Engineer: The target is an SRPBCC family protein from Bacteroides: MTTFESNIKQVQAPQSAVYAKLSDLNNLAQVKDRLPEHKVKNMTFDADTLSMQAPPIGTITLKIVAREPESCITFGTTSSPLPFDLQIHLSPVSDAECQLKLTINMEVNPFIKNMIQRPLQDGLEKMADLLAMIPYTQND

The starting nanobody, numbered sequentially along the chain: QVQLQESGGGLVQAGGSLRLSCAASGNPDGTAFIGWYRQAPGKEREFVAAIFRDGTAGYADSVKGRFTISRDNAKNTVYLQMNSLKPEDTAVYYCASYLDRYWGQGTQVTVSS

This is the structural model for those sequences.
């Protein structure tokens, strides 16, 4: 089992607000229009799935498979050339701020890991940055 | 389920070239990346090269500059062009897919000095 992690991101919103927004894909679909188009153009959201293009791996489809209230949301691949789990970890900082970190867990041999490590790490970091941009305390 | 069939092995003099083919059939997700491995007598199977569907490729240090991996997605076939062959390249060459879960039967490459 190999784990990849993003850097920790500071989020200017309460942990509960971030969890509520991220634990329901319908909420994410509603805010997609407010995000930079070039960062989300390869992503689609359904009520219970998220699909994206992840070169060199290909098209990946994820579904929420576990929720730990306010602290963690786990996605599992439903369709991917390389199956993995993705977790969104939330930690409190104050009543108005929290921290967000992404992890990916997958089984890969060392040579495949070396081929995907840089683009996967870069993509994971970009996703963490994107999630930190979401206006969690604002619906307009 | 993916099925893989190697071909193109044979006997070649040192300094020569061979082109191996790996024809894949079955589940398209299982052919998103294909790797070549080789096993010499009395040795463990070792990685040679791998390629993703988009053409991104990687090589073992021992074959960089001499071997080139490529694919034809329309034919669902992966190729290994082996140039400047050496006697130490002698092995059974296998293609594999889907996190090394599916393997071909192998093709023998013999490089004579």
């Amino acid at each position: 089992m190999t784990t990849f992690e993003s850097n920790i991101k500071q989020v200017q919103a309460p942990q509960s607000a971030v969890y509520a927004k991220l634990s329901d894909l319908n909420n994410l679909a509603q805010v997609k229009d407010r995000l930079p188009e070039h960062k989300v153009k390869n992503m689609t959201f359904d009520a219970d799935t998220l699909s994206m293009q992840a070169p060199p791996i290909g098209t990946i489809t994820l579904k929420i498979v576990a929720r730990e209230p306010e602290s963690c949301i786990t996605f599992g691949t439903t369709s991917s050339p390389l199956p993995f789990d993705l977790q969104i970890h939330l930690s409190p900082v104050s009543d108005a701020e929290c921290q967000l970190k992404l992890t990916i867990n997958m089984e890969v041999n060392p040579f495949i890991k070396n081929m995907i490590q840089r683009p996967l790490q870069d993509g994971l970091e970009k996703m963490a940055d994107l999630l930190a941009m979401i206006p969690y305390t604002q619906n307009d | 389920q993916v099925q893989l069939q190697e071909s193109g092995g044979g006997l070649v003099q040192a300094g020569g070239s061979l082109r191996l083919s790996c024809a894949a059939s079955g589940n398209p997700d299982g052919t998103a990346f294909i790797g070549w491995y080789r096993q010499a007598p009395g040795k463990e199977r070792e990685f040679v090269a791998a390629i993703f569907r988009d053409g991104t490729a990687g090589y073992a240090d021992s074959v960089k500059g001499r071997f080139t991996i490529s694919r034809d997605n329309a034919k669902n076939t992966v190729y290994l062009q082996m140039n400047s062959l050496k006697p130490e390249d002698t092995a059974v060459y296998y293609c594999a897919s889907y996190l090394d879960r599916y393997w071909g039967q192998g093709t023998q490459v013999t490089v004579s000095s």

Analyst: All structures and effects here are computed, not measured, with each outcome resting on a model's assessment of the predicted interface.

Engineer: What does A32I do in the binder's CDR1?

Analyst: It is predicted to diminish binding. Neither this variant nor the start has a reliable placement on the target, so contacts cannot say why.

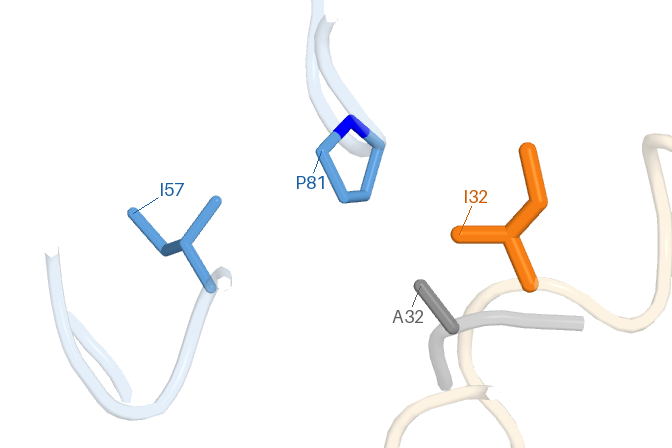
A32I near target I57 and P81, with the old side chain gray, the new one orange and target residues blue. Throughout, dashed lines are the polar contacts of just the one model drawn; some don't hold up in repeat predictions, and the text doesn't count them.

Engineer: And A50F, in CDR2?

Analyst: The variant is predicted to bind more weakly. Adding an aromatic ring leaves the binding position uncertain, and the start remains the template.

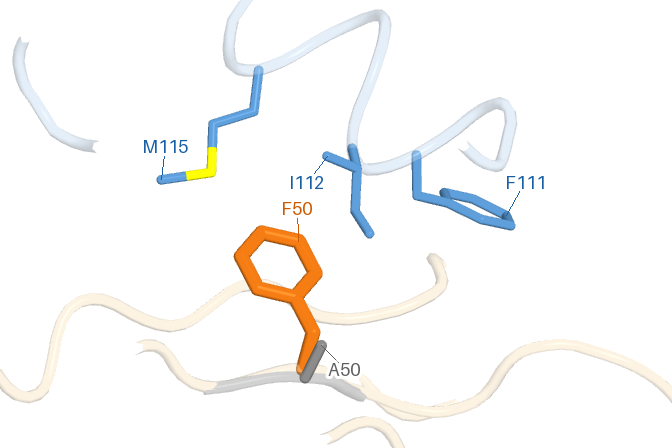
A50F with target F111, I112 and M115, the old binder laid onto the new pose.

Engineer: What about D29W/A32L in CDR1 together with L99Q in CDR3?

Analyst: That set is predicted to bind worse. Despite two greasier CDR1 side chains, no dependable pose emerges, and the mutations cannot be judged separately.

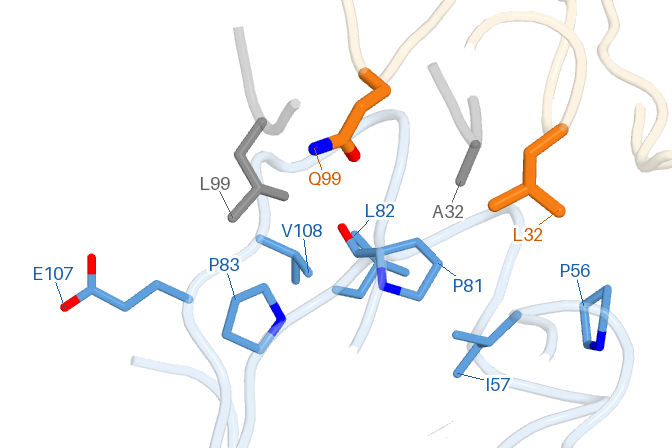
A32L/L99Q with target P56, I57 and P81 to P83.

Engineer: How does A32S/I51R/L99A fare?

Analyst: Predicted binding is about unchanged. With a mutation in each CDR, the nanobody still has no settled position, so the template stays.

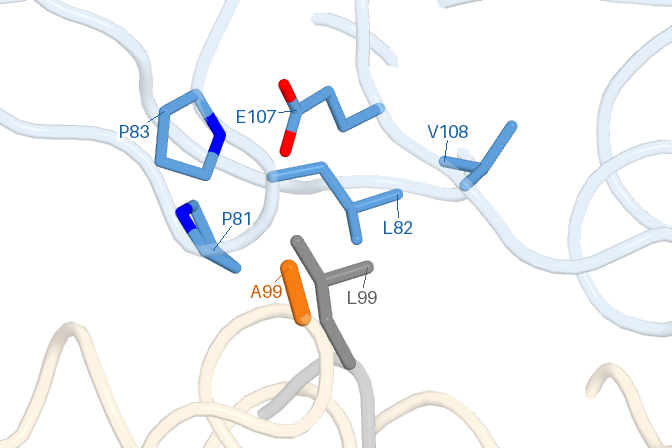
L99A with target P81, L82 and P83.

Engineer: And F33L/A57T/L99E?

Analyst: This is predicted to boost binding greatly, and it becomes the template. A credible pose appears: binder L33 rests against target L82, E99 lies on target P81, and T57 grazes target M115. Leucine may fit this hydrophobic spot more easily than a rigid ring, but the three mutations share the credit.

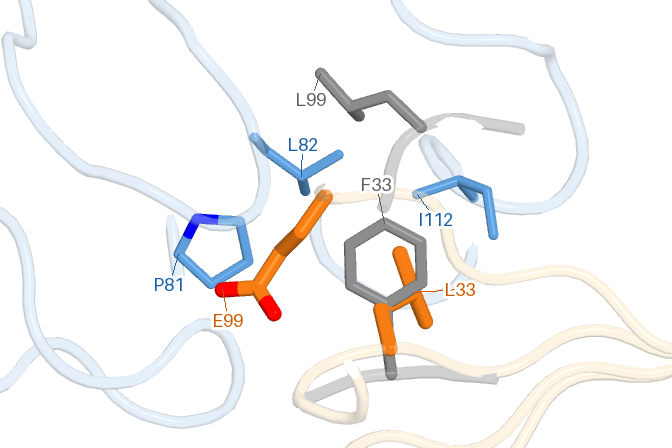
L99E/F33L with target P81, L82 and I112, the old binder laid onto the new pose.

Engineer: What happens with L33F/D54I/T57N?

Analyst: It is predicted to bind far more weakly. The pose becomes unreliable, taking with it binder L33's contact with target L82, D54's with target P56 and T57's with target M115. The returning phenylalanine is a suspect, though it does not come alone.

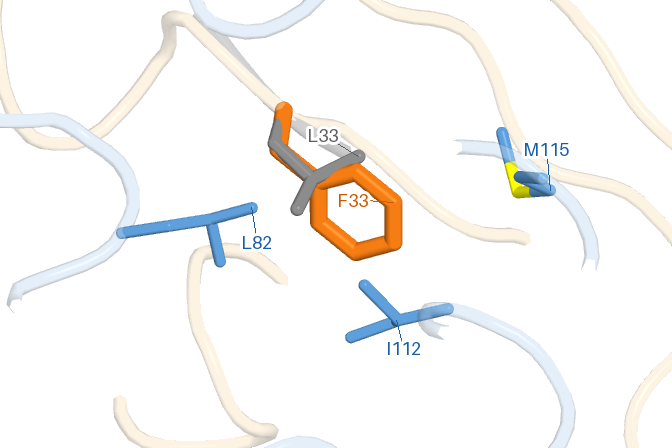
L33F with target L82, I112 and M115.

Engineer: What about G30L, in CDR1?

Analyst: The variant is predicted to bind more tightly and is carried forward. The glycine had no consistent contact, whereas leucine just reaches target S80, and binder E99 leaves target P81. So light a touch explains little; replacing glycine may also steady the loop.

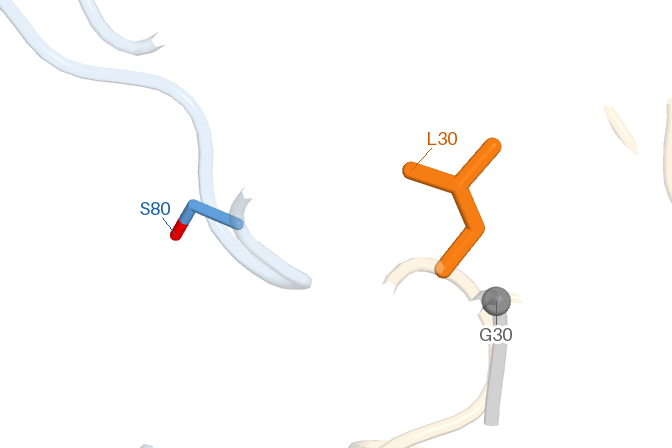
G30L with target S80, the old binder laid onto the new pose.

Engineer: And D29Q/A32K/Y98S on that template?

Analyst: It is predicted to bind much worse. In the template, binder D29 hydrogen-bonds to target S79 and A32 sits against target P81. Binder Y98 covers target L82, V108 and I112 and hydrogen-bonds to the backbone of target N109. The variant has no trustworthy pose. Losing the ring or forcing lysine against a proline could each contribute.

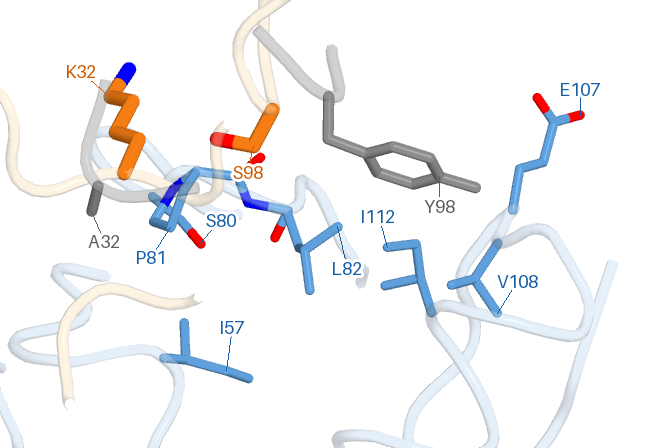
Y98S/A32K with target P81, L82, V108 and I112, the variant laid onto the earlier pose.

Engineer: What does G58P do in CDR2?

Analyst: It is predicted to diminish binding sharply. Proline presses on target M115, which glycine only brushed, but binder F52 loses target L82. The position may need glycine's small size or backbone freedom.

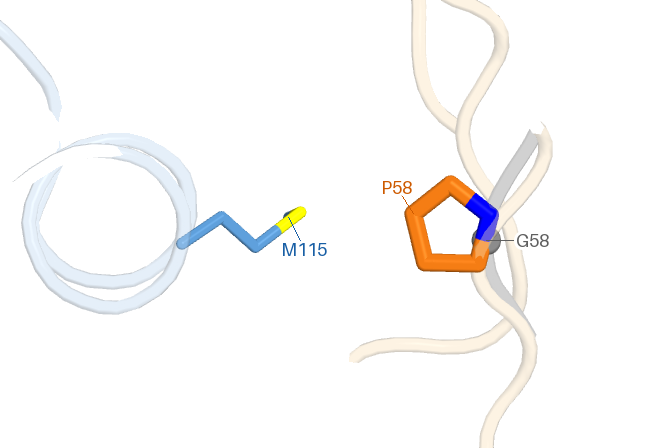
G58P with target M115, the old binder laid onto the new pose.

Engineer: How about A32Q/L33W/A50S?

Analyst: That variant is predicted to bind far worse. Binder A32 lay against target P81, L33 against target L82 and I112, and A50 against target M115; now the placement is uncertain. These nonpolar contacts may tolerate added bulk or polarity poorly, though no single mutation is isolated.

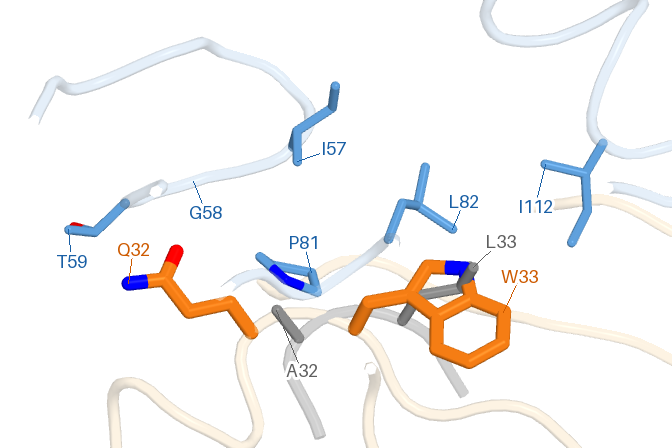
L33W/A32Q with target P81, L82 and I112.

Engineer: And D29E/F52L/T56G?

Analyst: The combination is predicted to bind much more weakly. Binder F52 spanned target P56, I57, L82, M115 and I116, while leucine keeps only P56 and M115. Binder E29 gives up the hydrogen bond to target S79 and merely skims target T59 and P81. Binder G56 loses threonine's contact with target P56 and only grazes M115. Contacts thin out at all three positions.

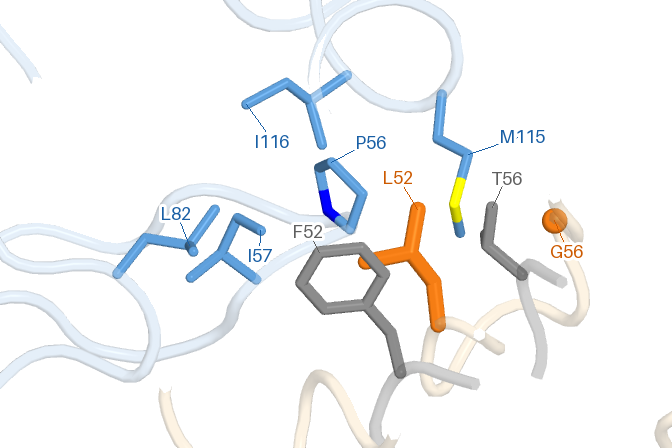
F52L/T56G with target P56, I57, L82, M115 and I116.

Engineer: What does D54I do alone?

Analyst: It is predicted to diminish binding. Isoleucine keeps aspartate's contact with target P56 and adds target P55, so the contacts don't explain the loss. Aspartate may better suit a partly exposed turn.

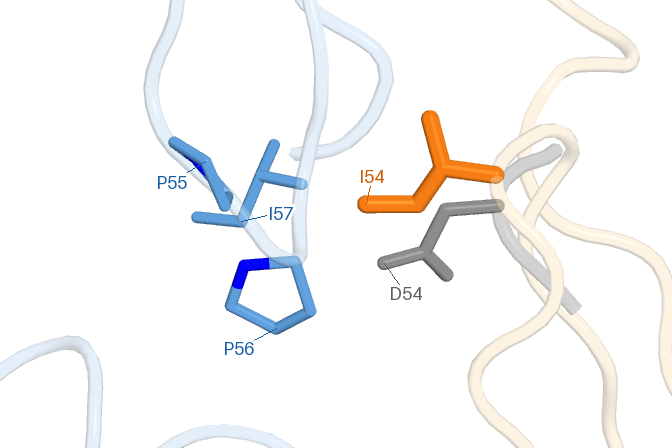
D54I with target P55, P56 and I57.

Engineer: And A50V?

Analyst: With valine, the binder is predicted to bind far worse. Alanine nestled against target M115, and two extra methyl groups are enough to unsettle the pose. This suggests little spare room, consistent with the earlier A50F.

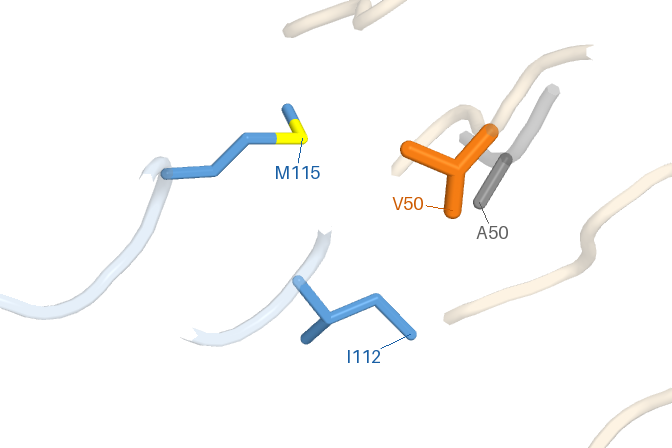
A50V with target I112 and M115.

Engineer: What about F52Q?

Analyst: It is predicted to diminish binding greatly. Glutamine touches target M115 and hydrogen-bonds to its backbone, but abandons target P56, I57, L82 and I116. A polar amide seems a poor exchange on this hydrophobic patch.

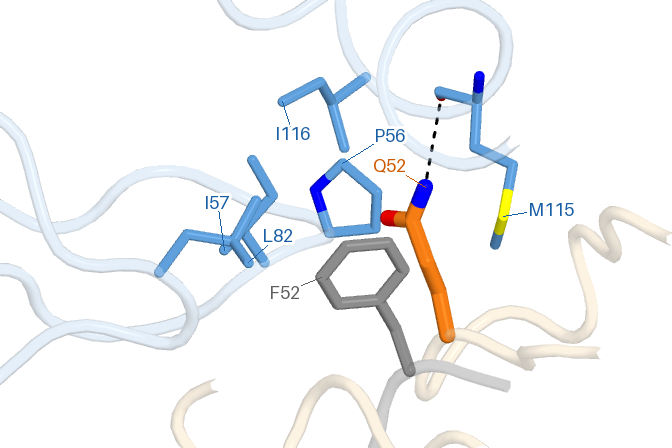
F52Q with target P56, I57, L82, M115 and I116.

Engineer: How does L33V compare?

Analyst: It is predicted to bind more weakly. Leucine bridges target L82 and I112, whereas valine reaches only L82. It is probably too short to join the target's loop and helix.

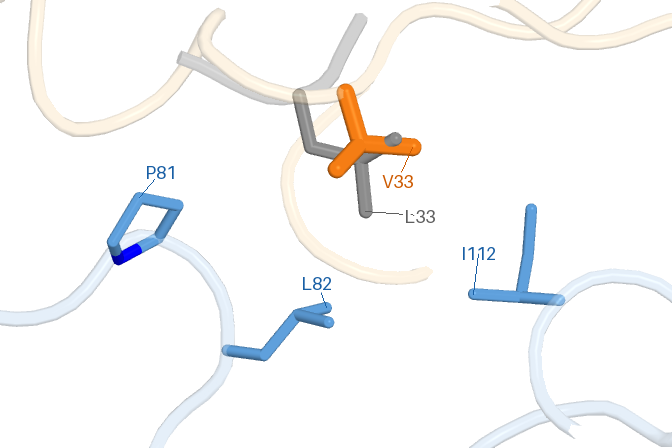
L33V with target P81, L82 and I112.

Engineer: And D29E/F52V/E99G?

Analyst: This variant is predicted to bind far more tightly and becomes the template. Binder E29 trades the hydrogen bond to target S79 for one to the backbone of target T59, and lies along target G58 and T59. Binder V52 keeps only target I57, and G99 lightly touches target P81 to P83, where glutamate leaned on P83.

Elsewhere, binder L30 gains target S79, framework F47 gains target N109, and R53 gains target P56. Smaller side chains may let the nanobody reseat. D29E also appeared in a weaker variant, so its value may depend on its partners.

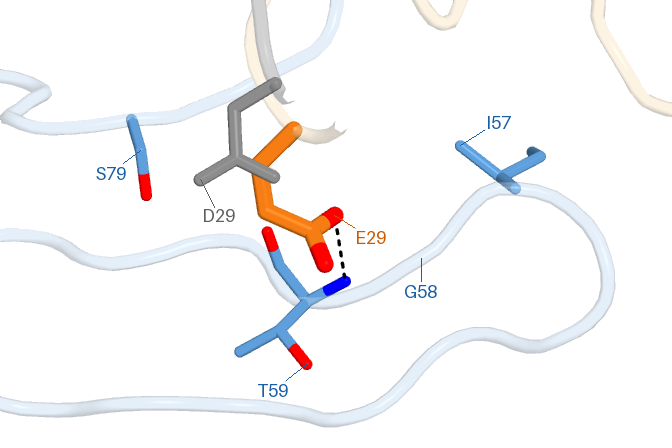
D29E with target I57, G58, T59 and S79.

Engineer: What does G58I do there?

Analyst: It is predicted to bind much worse. Isoleucine contacts target F111 and M115, where glycine only brushed M115. Binder Y37 gains a hydrogen bond to target N109, V52 reaches target M115 and R101 reaches target P83, but A50 loses M115. As with proline, bulk here seems to displace a useful contact nearby.

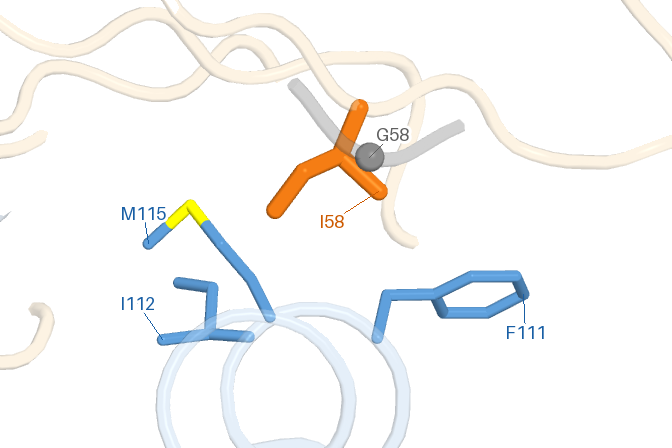
G58I with target F111, I112 and M115.

Engineer: And P28I/V52F/T57A?

Analyst: That set is predicted to diminish binding, so the template stands. Binder position 28 makes no lasting contact either way, and position 57 still grazes target M115. Binder F52 adds target P56, M115 and I116 to I57, while Y37 and D100 hydrogen-bond to target N109. However, binder E29 loses target G58 and the T59 backbone bond, and L30 loses target S79. The ring may shift CDR1 off its seat, though three mutations come together.

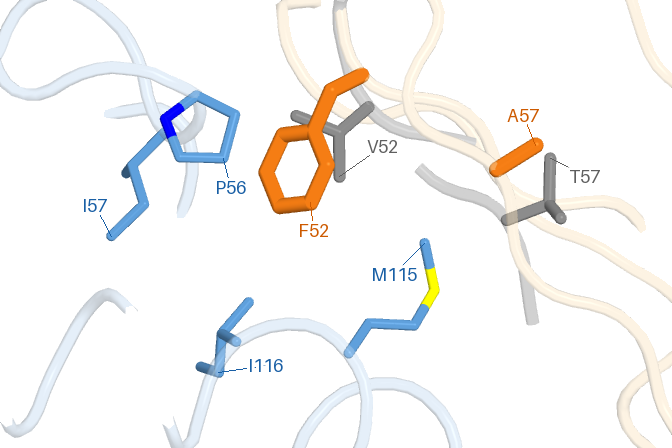
V52F/T57A with target P56, I57, M115 and I116.

Engineer: Which design is best overall?

Analyst: The one carrying D29E/G30L/F33L/F52V/A57T/L99G. It has a confidently modelled interface and is predicted to bind far better than the start: QVQLQESGGGLVQAGGSLRLSCAASGNPELTALIGWYRQAPGKEREFVAAIVRDGTTGYADSVKGRFTISRDNAKNTVYLQMNSLKPEDTAVYYCASYGDRYWGQGTQVTVSS

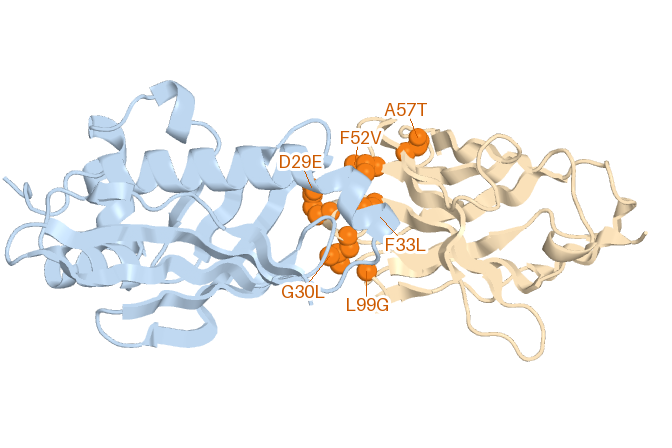
The final complex, with the target pale blue, the binder pale orange and side chains that differ from the start as orange spheres.

Engineer: What does this target want from a binder?

Analyst: The predictions favor compact nonpolar side chains across its hydrophobic loops and helix. Leucine at binder 33 joins target P81, L82 and I112. Alanine at 32 fits against target I57 and P81, and alanine at 50 against target I112 and M115. Valine at 52 meets target I57, favored alongside E29 and G99. Binder T56 contacts target M115, and framework F47 and A60 cover target F111.

Hydrogen bonds border that core: binder E29 to the target T59 backbone, R53 to the target I57 backbone, and Y98 to target T77, with its ring over target S80, L82 and P83. The predictions also favor leucine at binder 30, aspartate at 54 and glycine at 58.

They disfavor extra bulk at binder 32, 50 and 58, shortening L33, and glutamine at 52. More contacts at one position often come with weaker predicted binding when neighboring residues lose theirs.